The target is L-threonylcarbamoyladenylate synthase from unclassified Acidobacteriota.

Here is its sequence: MRSAGCRRPGSLLFVRDSRADPLRGTPRSSVMGMGYSRCRTPGYRRNPDVQQIQHIDPHGPDPVVIDRAAALLRAGELVAYPTETFYGLAGDPLNPEAVELIFAAKERPDRMALPLIAADREAVRSAVHEFSDSAERLAAALWPGALTLVLPASPALSPRLLGGGQTVGIRISPHAVALALARAFGSAIVATSANRSGQPAPMTAAEVRVALGGHVSLVLDGGPTRGGQASTVLDLTLNPPRLVRSGAVPVSVVEQVLGRRVT

And here is our starting binder, a nanobody, with both chains numbered sequentially: EVQLVESGGGLVQPGGSLRLSCAASGFSFDYYMMSWVRQAPGKGLEWVATISASSDTIDYVDSVKGRFTISRDNAKKSLYLQMNSLRAEDTAVYYCARFNRLIDSFPYRGQGTLVTVSS

Predicted structure:
């Protein structure tokens, strides 16, 4: 039920199509080459051979397919992708309209913040305000991995993304497709399960299509995932740190790395 | 471990052309968006152009549109900037940079190559 974006930046009067400061990234939902305004123009071109599902090798993803998926994200559209456990839903954390589409697609409560994934420490550093000594120890031992750290958010992130708070959950994912998307996108991406809130997380591209339908522009089909536990979520903004969610990384491992207990 | 090495700068007359090259190593170049940025004498950094990993998305600052062409060769891990119809205001140190949507200081950039456009 969504339309393809307009490909000509600067074709409308919206501020998002013009550049006051090109070095600062544009609110046009894209890096440099994608105009927010083109999503409003009738006659958007779509690839007529794509049926919203694109096969991808989950262990060696084709950079061309990944770059096309990243271009959709930069246009403010949503992409689903495989991880080691479930299919995830990606979106642009800097675009308020993309964030609203995620909340709408998932029927997610307004107060529930959206987590991010990053490809590397540069991307983590740009998405958070502080990276504490505890965060450094956990990242060195357990990233890439299924541990999400809640840290003070960068002021560049949308308040809607943060659920009205000041903190953001972020991890470096071990999955090749997730990493490739974040690299090609050019910063951390929103990374939540590709399901409606309260329903099981999907393990196949077909299940994603049933769950989210037309809200997702593209499903990257890497075959069935294994299921299992979601990431462990640890709030490092509190002292002592607080375990927000038990998950794939046991709390005993977290405590061993930190040399202290968490609450 | 990110290394970016620019070359191809020099002195050229107005209306002339230059081609800048950048050799990249130490990261998965094929997946990253890449940019050219420049710094005129006494000025801050100015973004010039960005190219997506597959080259399907390309954008330029307005002042260089129609005159400059960014390109890349992923097999050679190389980024290029063809500069035509050069003007005096194009005089700057040009840097090859890895693009990040949240960081406008371009911390992953090379040493730069100087382009001087003067008669």
């Amino acid at each position: 039920m969504r339309s393809a974006g307009c490909r000509r930046p600067g074709s409308l009067l919206f501020v998002r199509d013009s550049r006051a400061d090109p070095l600062r990234g544009t609110p046009r939902s894209s890096v440099m080459g994608m105009g927010y305004s083109r999503c409003r123009t009738p006659g958007y071109r779509r690839n007529p051979d794509v049926q919203q599902i694109q096969h991808i090798d989950p262990h060696g993803p084709d950079p061309v397919v990944i770059d096309r998926a990243a271009a959709l994200l930069r246009a403010g559209e949503l992409v689903a992708y495989p991880t080691e456990t479930f299919y995830g839903l990606a979106g642009d954390p800097l675009n308020p309209e993309a964030v609203e589409l995620i909340f709408a697609a998932k029927e997610r409560p307004d107060r529930m913040a959206l987590p991010l994934i990053a490809a590397d420490r540069e991307a983590v550093r740009s998405a958070v305000h502080e990276f504490s000594d505890s965060a450094e120890r956990l990242a060195a031992a357990l990233w890439p991995g299924a541990l999400t750290l809640v840290l003070p958010a960068s002021p560049a992130l949308s308040p809607r993304l943060l659920g009205g708070g000041q903190t953001v959950g972020i991890r470096i994912s071990p999955h090749a497709v997730a990493l490739a998307l974040a690299r090609a996108f050019g910063s951390a991406i929103v990374a939540t399960s590709a399901n409606r809130s309260g329903q099981p997380a999907p393990m196949t591209a077909a299940e994603v299509r049933v769950a989210l339908g037309g809200h997702v522009s593209l499903v990257l089909d890497g075959g069935p995932t294994r299921g299992g536990q979601a990431s462990t979520v640890l709030d490092l903004t509190l002292n002592p740190p607080r375990l927000v969610r038990s998950g794939a990384v046991p709390v005993s491992v977290v405590e061993q790395v930190l040399g202290r207990r968490v609450t | 471990e990110v290394q970016l090495v620019e070359s191809g700068g020099g002195l050229v007359q107005p209306g002339g052309s230059l081609r800048l090259s950048c050799a990249a190593s130490g990261f998965s170049f094929d997946y990253y968006m890449m940019s050219w940025v420049r710094q005129a004498p006494g000025k801050g950094l100015e973004w010039v152009a960005t190219i997506s990993a597959s080259s399907d998305t390309i954008d330029y600052v307005d002042s260089v549109k129609g005159r400059f062409t960014i390109s890349r060769d992923n097999a050679k891990k190389s980024l290029y900037l063809q500069m035509n119809s050069l003007r005096a205001e194009d005089t700057a140190v040009y840097y090859c940079a890895r693009f990040n949507r949240l960081i406008d200081s371009f911390p992953y950039r090379g040493q730069g190559t100087l382009v001087t456009v003067s008669s």

Every structure and binding outcome we look at comes from computation, and none has been measured.

We begin with A53P, in the binder's CDR2, where the alanine rests against the target's D67. Computed binding goes down. The proline reaches target A184 as well as D67, and the binder moves. There may be little room here for a rigid ring, and we keep the starting design.

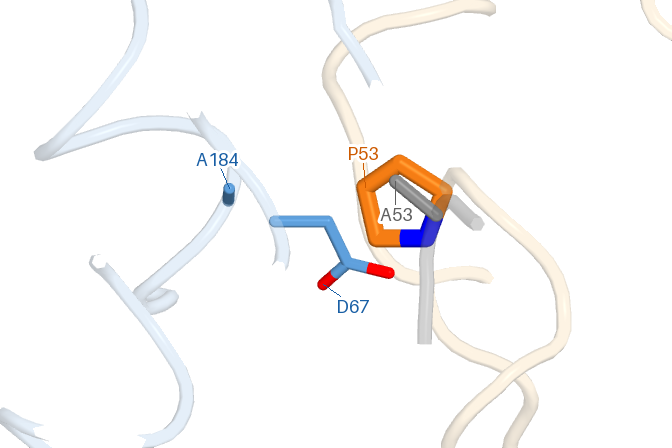
A53P beside target D67 and A184, with the old side chain gray, the new one orange and target residues blue. Here and below, any dashes link polar atoms that lie close in one sampled model; the discussion ignores those that don't recur across predictions.

Now take D104N, in CDR3. The aspartate forms a salt bridge with target R24. This mutation is predicted to improve binding, and we carry it forward. The asparagine only grazes target V15 and P27, but the binder resettles with its W47 and F99 against target F14. That aromatic packing may be worth more than the lost charge pair.

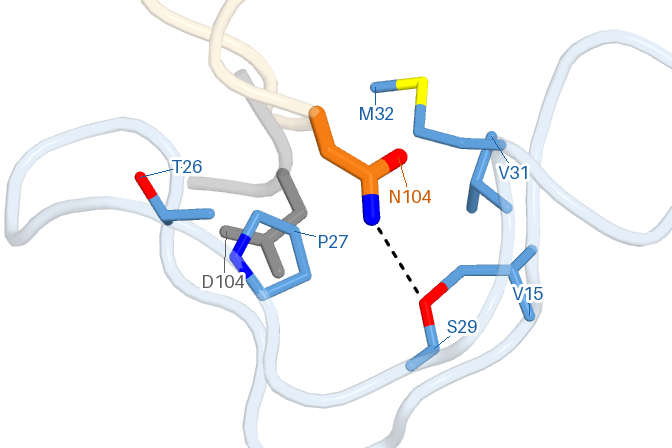
D104N near target V15 and P27, with the old binder laid onto the new pose.

Back in CDR2, A53K puts lysine in place of the alanine touching target D67. Computed binding drops sharply. The binder cannot be placed with confidence, so we have no contacts to read. Lysine could in principle pair with an aspartate, but its length probably doesn't fit here.

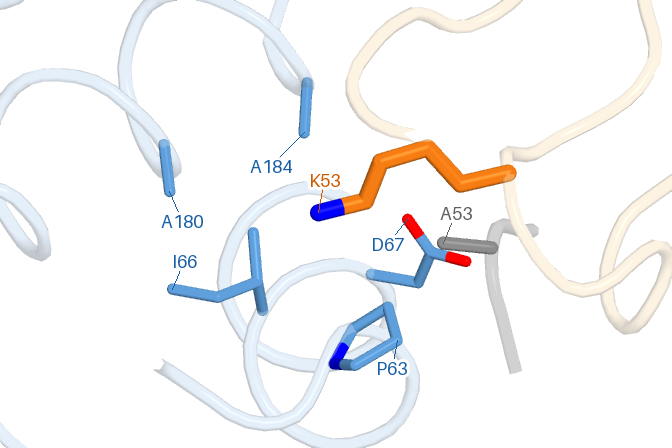
A53K with target P63, I66, D67, A180 and A184.

In CDR1, S28Y replaces a serine that just brushes target R183. The variant is predicted to bind far worse. The tyrosine does lie against R183, and binder Y32 gains a hydrogen bond to target D120, but binder P107 leaves target E122 as the complex rearranges. These contacts don't explain so large a loss.

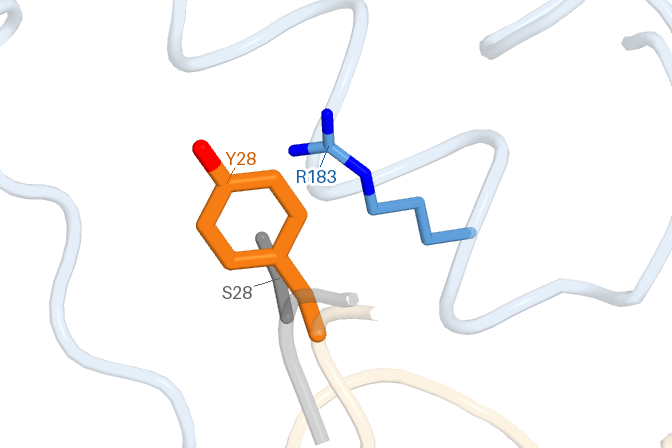
S28Y beside target R183.

What about S52T? This CDR2 serine hydrogen bonds to target D67. Computed binding goes up, making D104N/S52T the best design so far. The threonine meets target L12, as does binder M33, while framework L45 finds target L23 and binder Y32 bonds to target D120. Some packing on target I66, D67 and R74 is given up. Threonine's extra methyl group plausibly favors a position against the target's leucine-rich loop.

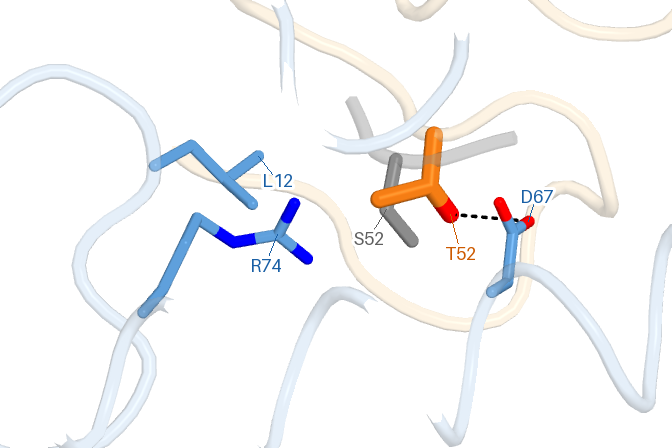
S52T among target L12, D67 and R74.

F99Y adds a hydroxyl to a CDR3 phenylalanine that sits against target L13. Computed binding falls a long way. The tyrosine lies against target L23 instead, and framework L45 and W47 lose their hold on target L23 and L13. In this sequence background, the hydroxyl seems to be accommodated at the expense of hydrophobic packing.

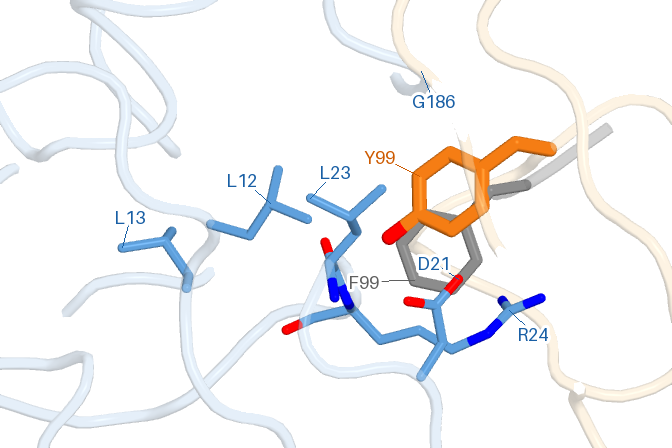
F99Y with target L12, L13 and L23.

Next is D56S, at a CDR2 aspartate in only glancing contact with target V64 and R68. It is predicted to impair binding. The serine gains a hydrogen bond to target D67, and the binder makes more contact with that helix, but its M33 and L45 come away from target L12 and L23. The exchange is apparently a poor one.

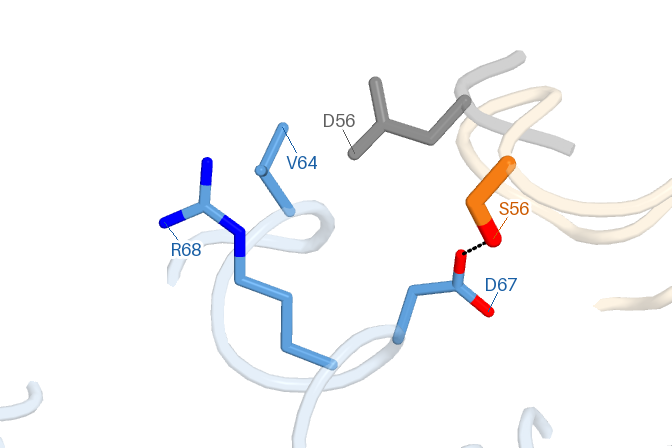
D56S near target V64, D67 and R68.

With I103T we change a CDR3 isoleucine that leans on target S126. Computed binding goes down. The threonine still touches S126, while elsewhere binder Y31 gains target I66 and binder D56 ends up near target D67. Repulsion between those two aspartates may contribute to the loss.

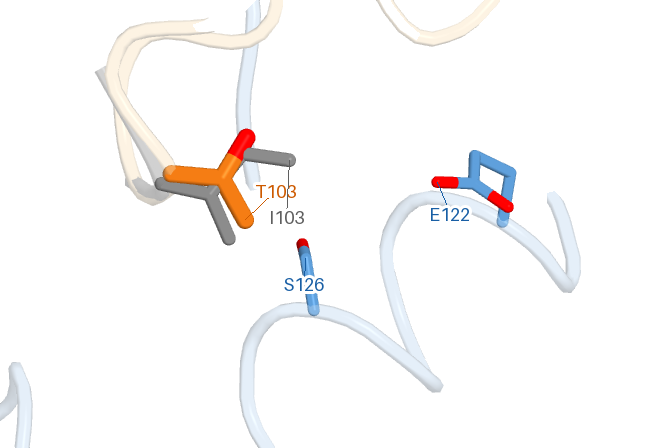
I103T beside target E122 and S126.

In the best design so far, binder S28 rests against target R183, and S28D gives it a negative charge. Predicted binding weakens. The salt bridge you would expect does form, but the binder moves, losing framework contacts with target L13 and L23 and the backbone hydrogen bond from its A53 to target D67. The new charge pair probably can't repay those losses.

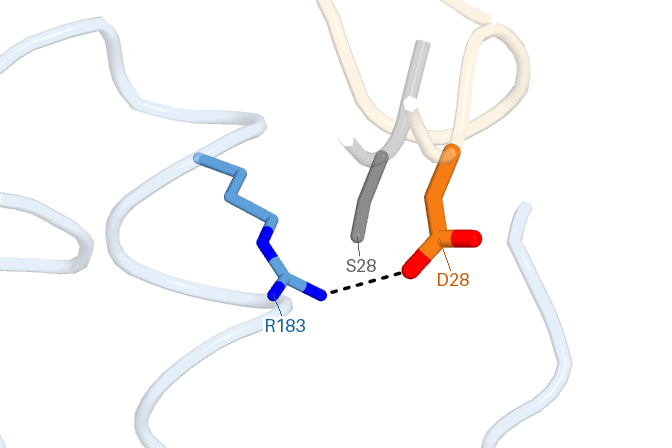
S28D next to target R183.

Consider Y31F, in CDR1. The tyrosine hydrogen bonds to the backbone of target P61, nestles among P61, P63, A180 and R183, and pairs its own backbone with that of target A184. The mutation is predicted to impair binding severely. Phenylalanine keeps much of the packing and the A184 bond, but the bond to P61 is gone, and the binder slips off target L12 and L13. That suggests the hydroxyl helps position the whole binder.

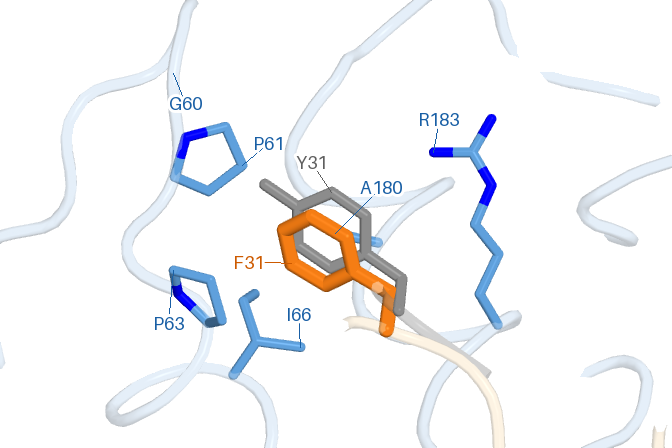
Y31F among target P61, P63, I66, A180 and R183.

Y31R swaps that same tyrosine, with its ring packing and its bond to target P61, for arginine. Computed binding goes down steeply, and no reliable arrangement of the complex emerges. A flexible positive side chain is probably a poor substitute for the ring, especially beside target R183.

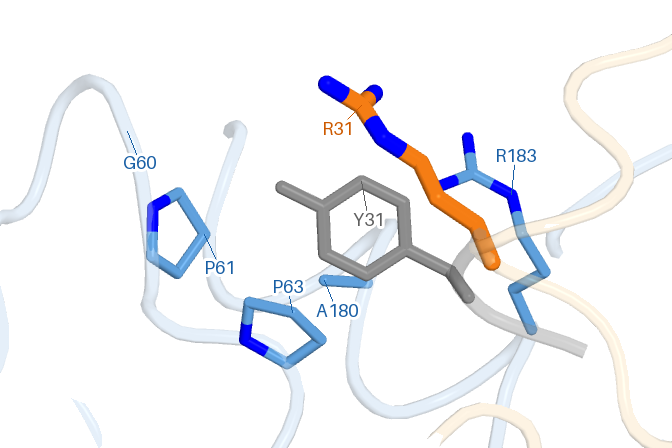
Y31R with target P61, P63, A180 and R183.

The next variant is A53G/D56A/F99Y/I103T. In CDR2, binder A53 hydrogen bonds through its backbone to target D67, and binder D56 skims target V64 and R68. In CDR3, F99 touches target L13 and I103 touches target S126. Computed binding goes up, and all four mutations join D104N/S52T in the best design so far.

The glycine keeps the bond to target D67, the new alanine lightly touches that residue, and the threonine stays on target S126. The tyrosine now holds on to target L13 and adds a hydrogen bond to the backbone of target F14. Remember that F99Y and I103T each lower computed binding alone, both times with binder D56 close to target D67. Removing that charge and trimming position 53 may let them fit, but we can't credit any single mutation.

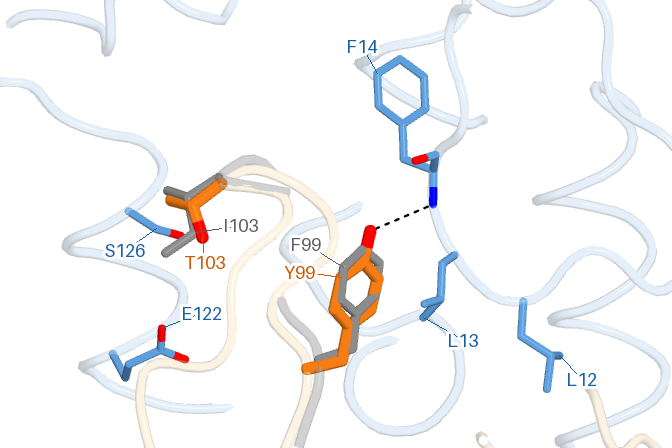
F99Y and I103T with target L12, L13, F14, E122 and S126.

L102V shortens a CDR3 leucine that lies among target L94, S126, A127 and A156. It is predicted to impair binding. Of those partners, valine retains only S126, and the binder's contacts along target L12 to F14 reshuffle. Leucine's extra reach appears necessary to fill this largely nonpolar patch.

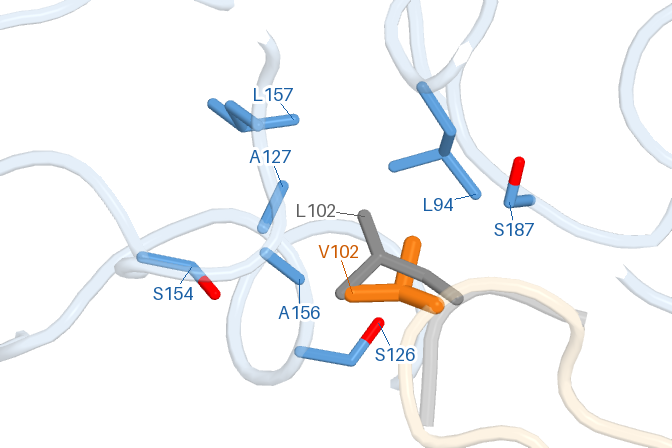
L102V among target L94, S126, A127 and A156.

Over in CDR1, Y32W replaces a tyrosine that hydrogen bonds to target D120 and lies against R183. Computed binding declines. Tryptophan touches target A119, D120 and R183 but makes no hydrogen bond, and neighboring binder Y31 loses its backbone bond to target A184. More surface apparently doesn't replace well-placed polar contacts.

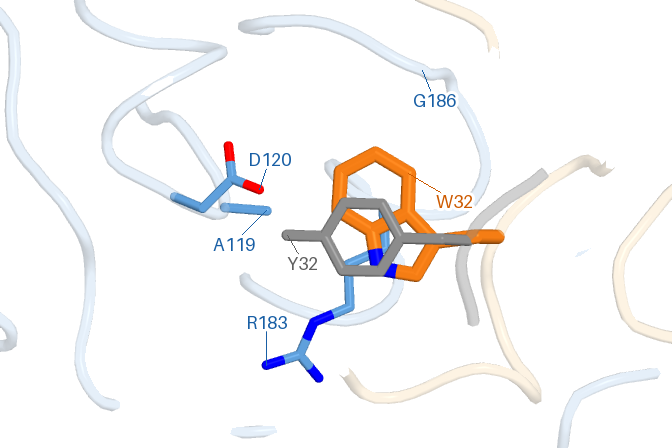
Y32W beside target A119, D120 and R183.

Now R101G, in CDR3. The arginine forms a salt bridge with target D92, touches F14, F185, G186 and the similarly charged R74, and shares a backbone hydrogen bond with G186. Computed binding goes down by a wide margin. Glycine keeps only the backbone bond, and the binder loses packing on target L12 and L13. The long, charged side chain probably anchors this loop.

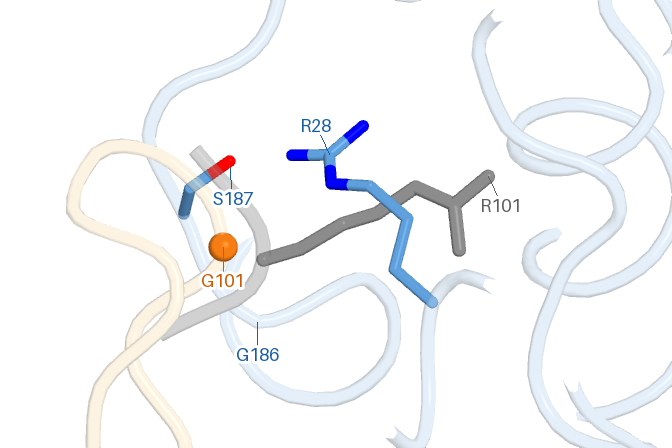
R101G near target R28, G186 and S187, with the old binder laid onto the new pose.

R101F puts an aromatic ring in place of the same arginine, the partner of target D92. This is predicted to impair binding greatly. Phenylalanine keeps the backbone bond and contacts target R8, M32, F185 and G186, but the salt bridge is gone and the binder pulls away from target L12. Bulk without the charge seems insufficient.

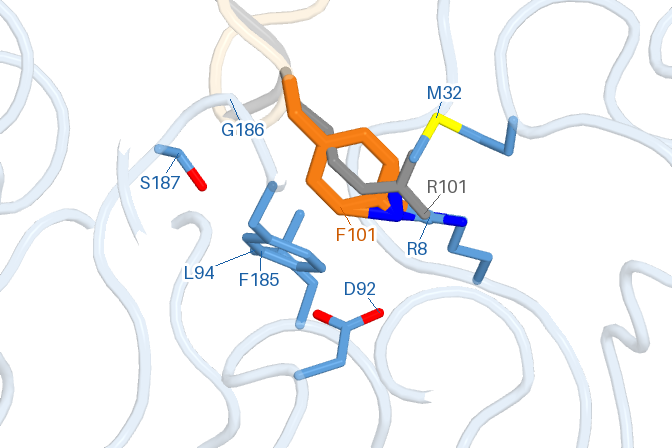
R101F with target R8, M32, D92, F185 and G186.

D30W changes a CDR1 aspartate that only just reaches target P63. Predicted binding falls heavily. Tryptophan does settle against P63, but the binder is displaced, trading contacts with target L12 and L13 for V31 and M32. A large residue at this edge may disturb the fit elsewhere.

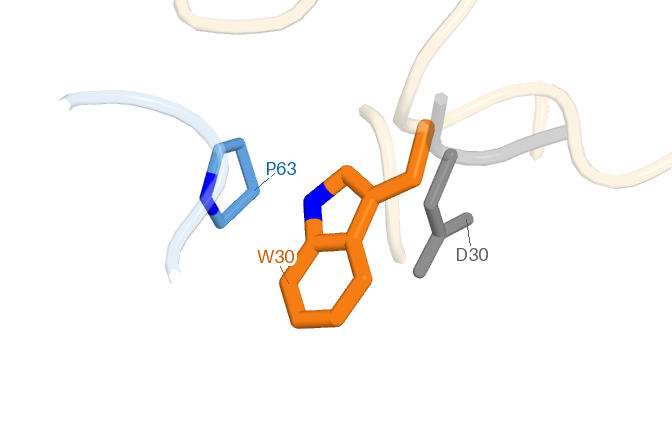
D30W beside target P63.

So the best design overall carries S52T/A53G/D56A/F99Y/I103T/D104N. It is predicted to bind far better than the start, and its interface is modelled with confidence.

Here is its sequence: EVQLVESGGGLVQPGGSLRLSCAASGFSFDYYMMSWVRQAPGKGLEWVATITGSSATIDYVDSVKGRFTISRDNAKKSLYLQMNSLRAEDTAVYYCARYNRLTNSFPYRGQGTLVTVSS

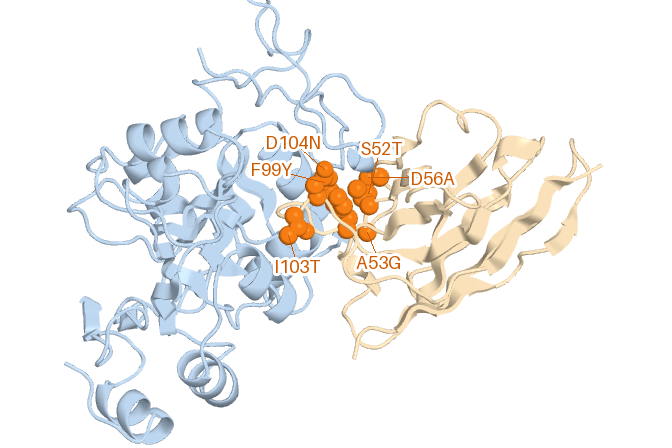
The whole final complex, with the target pale blue, the binder pale orange and side chains that differ from the start as orange spheres.

What does this target want from a binder? In CDR1, the predictions favor tyrosines at 31 and 32, with their rings against target R183 and hydrogen bonds to target P61 and D120. In CDR3, they favor arginine at 101, paired with target D92, and a full-length leucine at 102 for the patch around target L94. Binder R98 also bridges to target D120 and E122, though no variant tests it.

In CDR2, the predictions favor small, uncharged residues around target D67, including threonine at 52, which in the final complex both bonds to D67 and touches target L12. Asparagine is preferred to aspartate at binder position 104. Tyrosine at 99 and threonine at 103 are favored only in the combination with A53G/D56A.

The predictions argue against bulk at binder positions 28, 30 and 53, and against giving up the hydroxyl at 31 or the charge at 101. They also disfavor an extra salt bridge or hydrogen bond when it costs the binder its hydrophobic contacts with target L12, L13 and L23.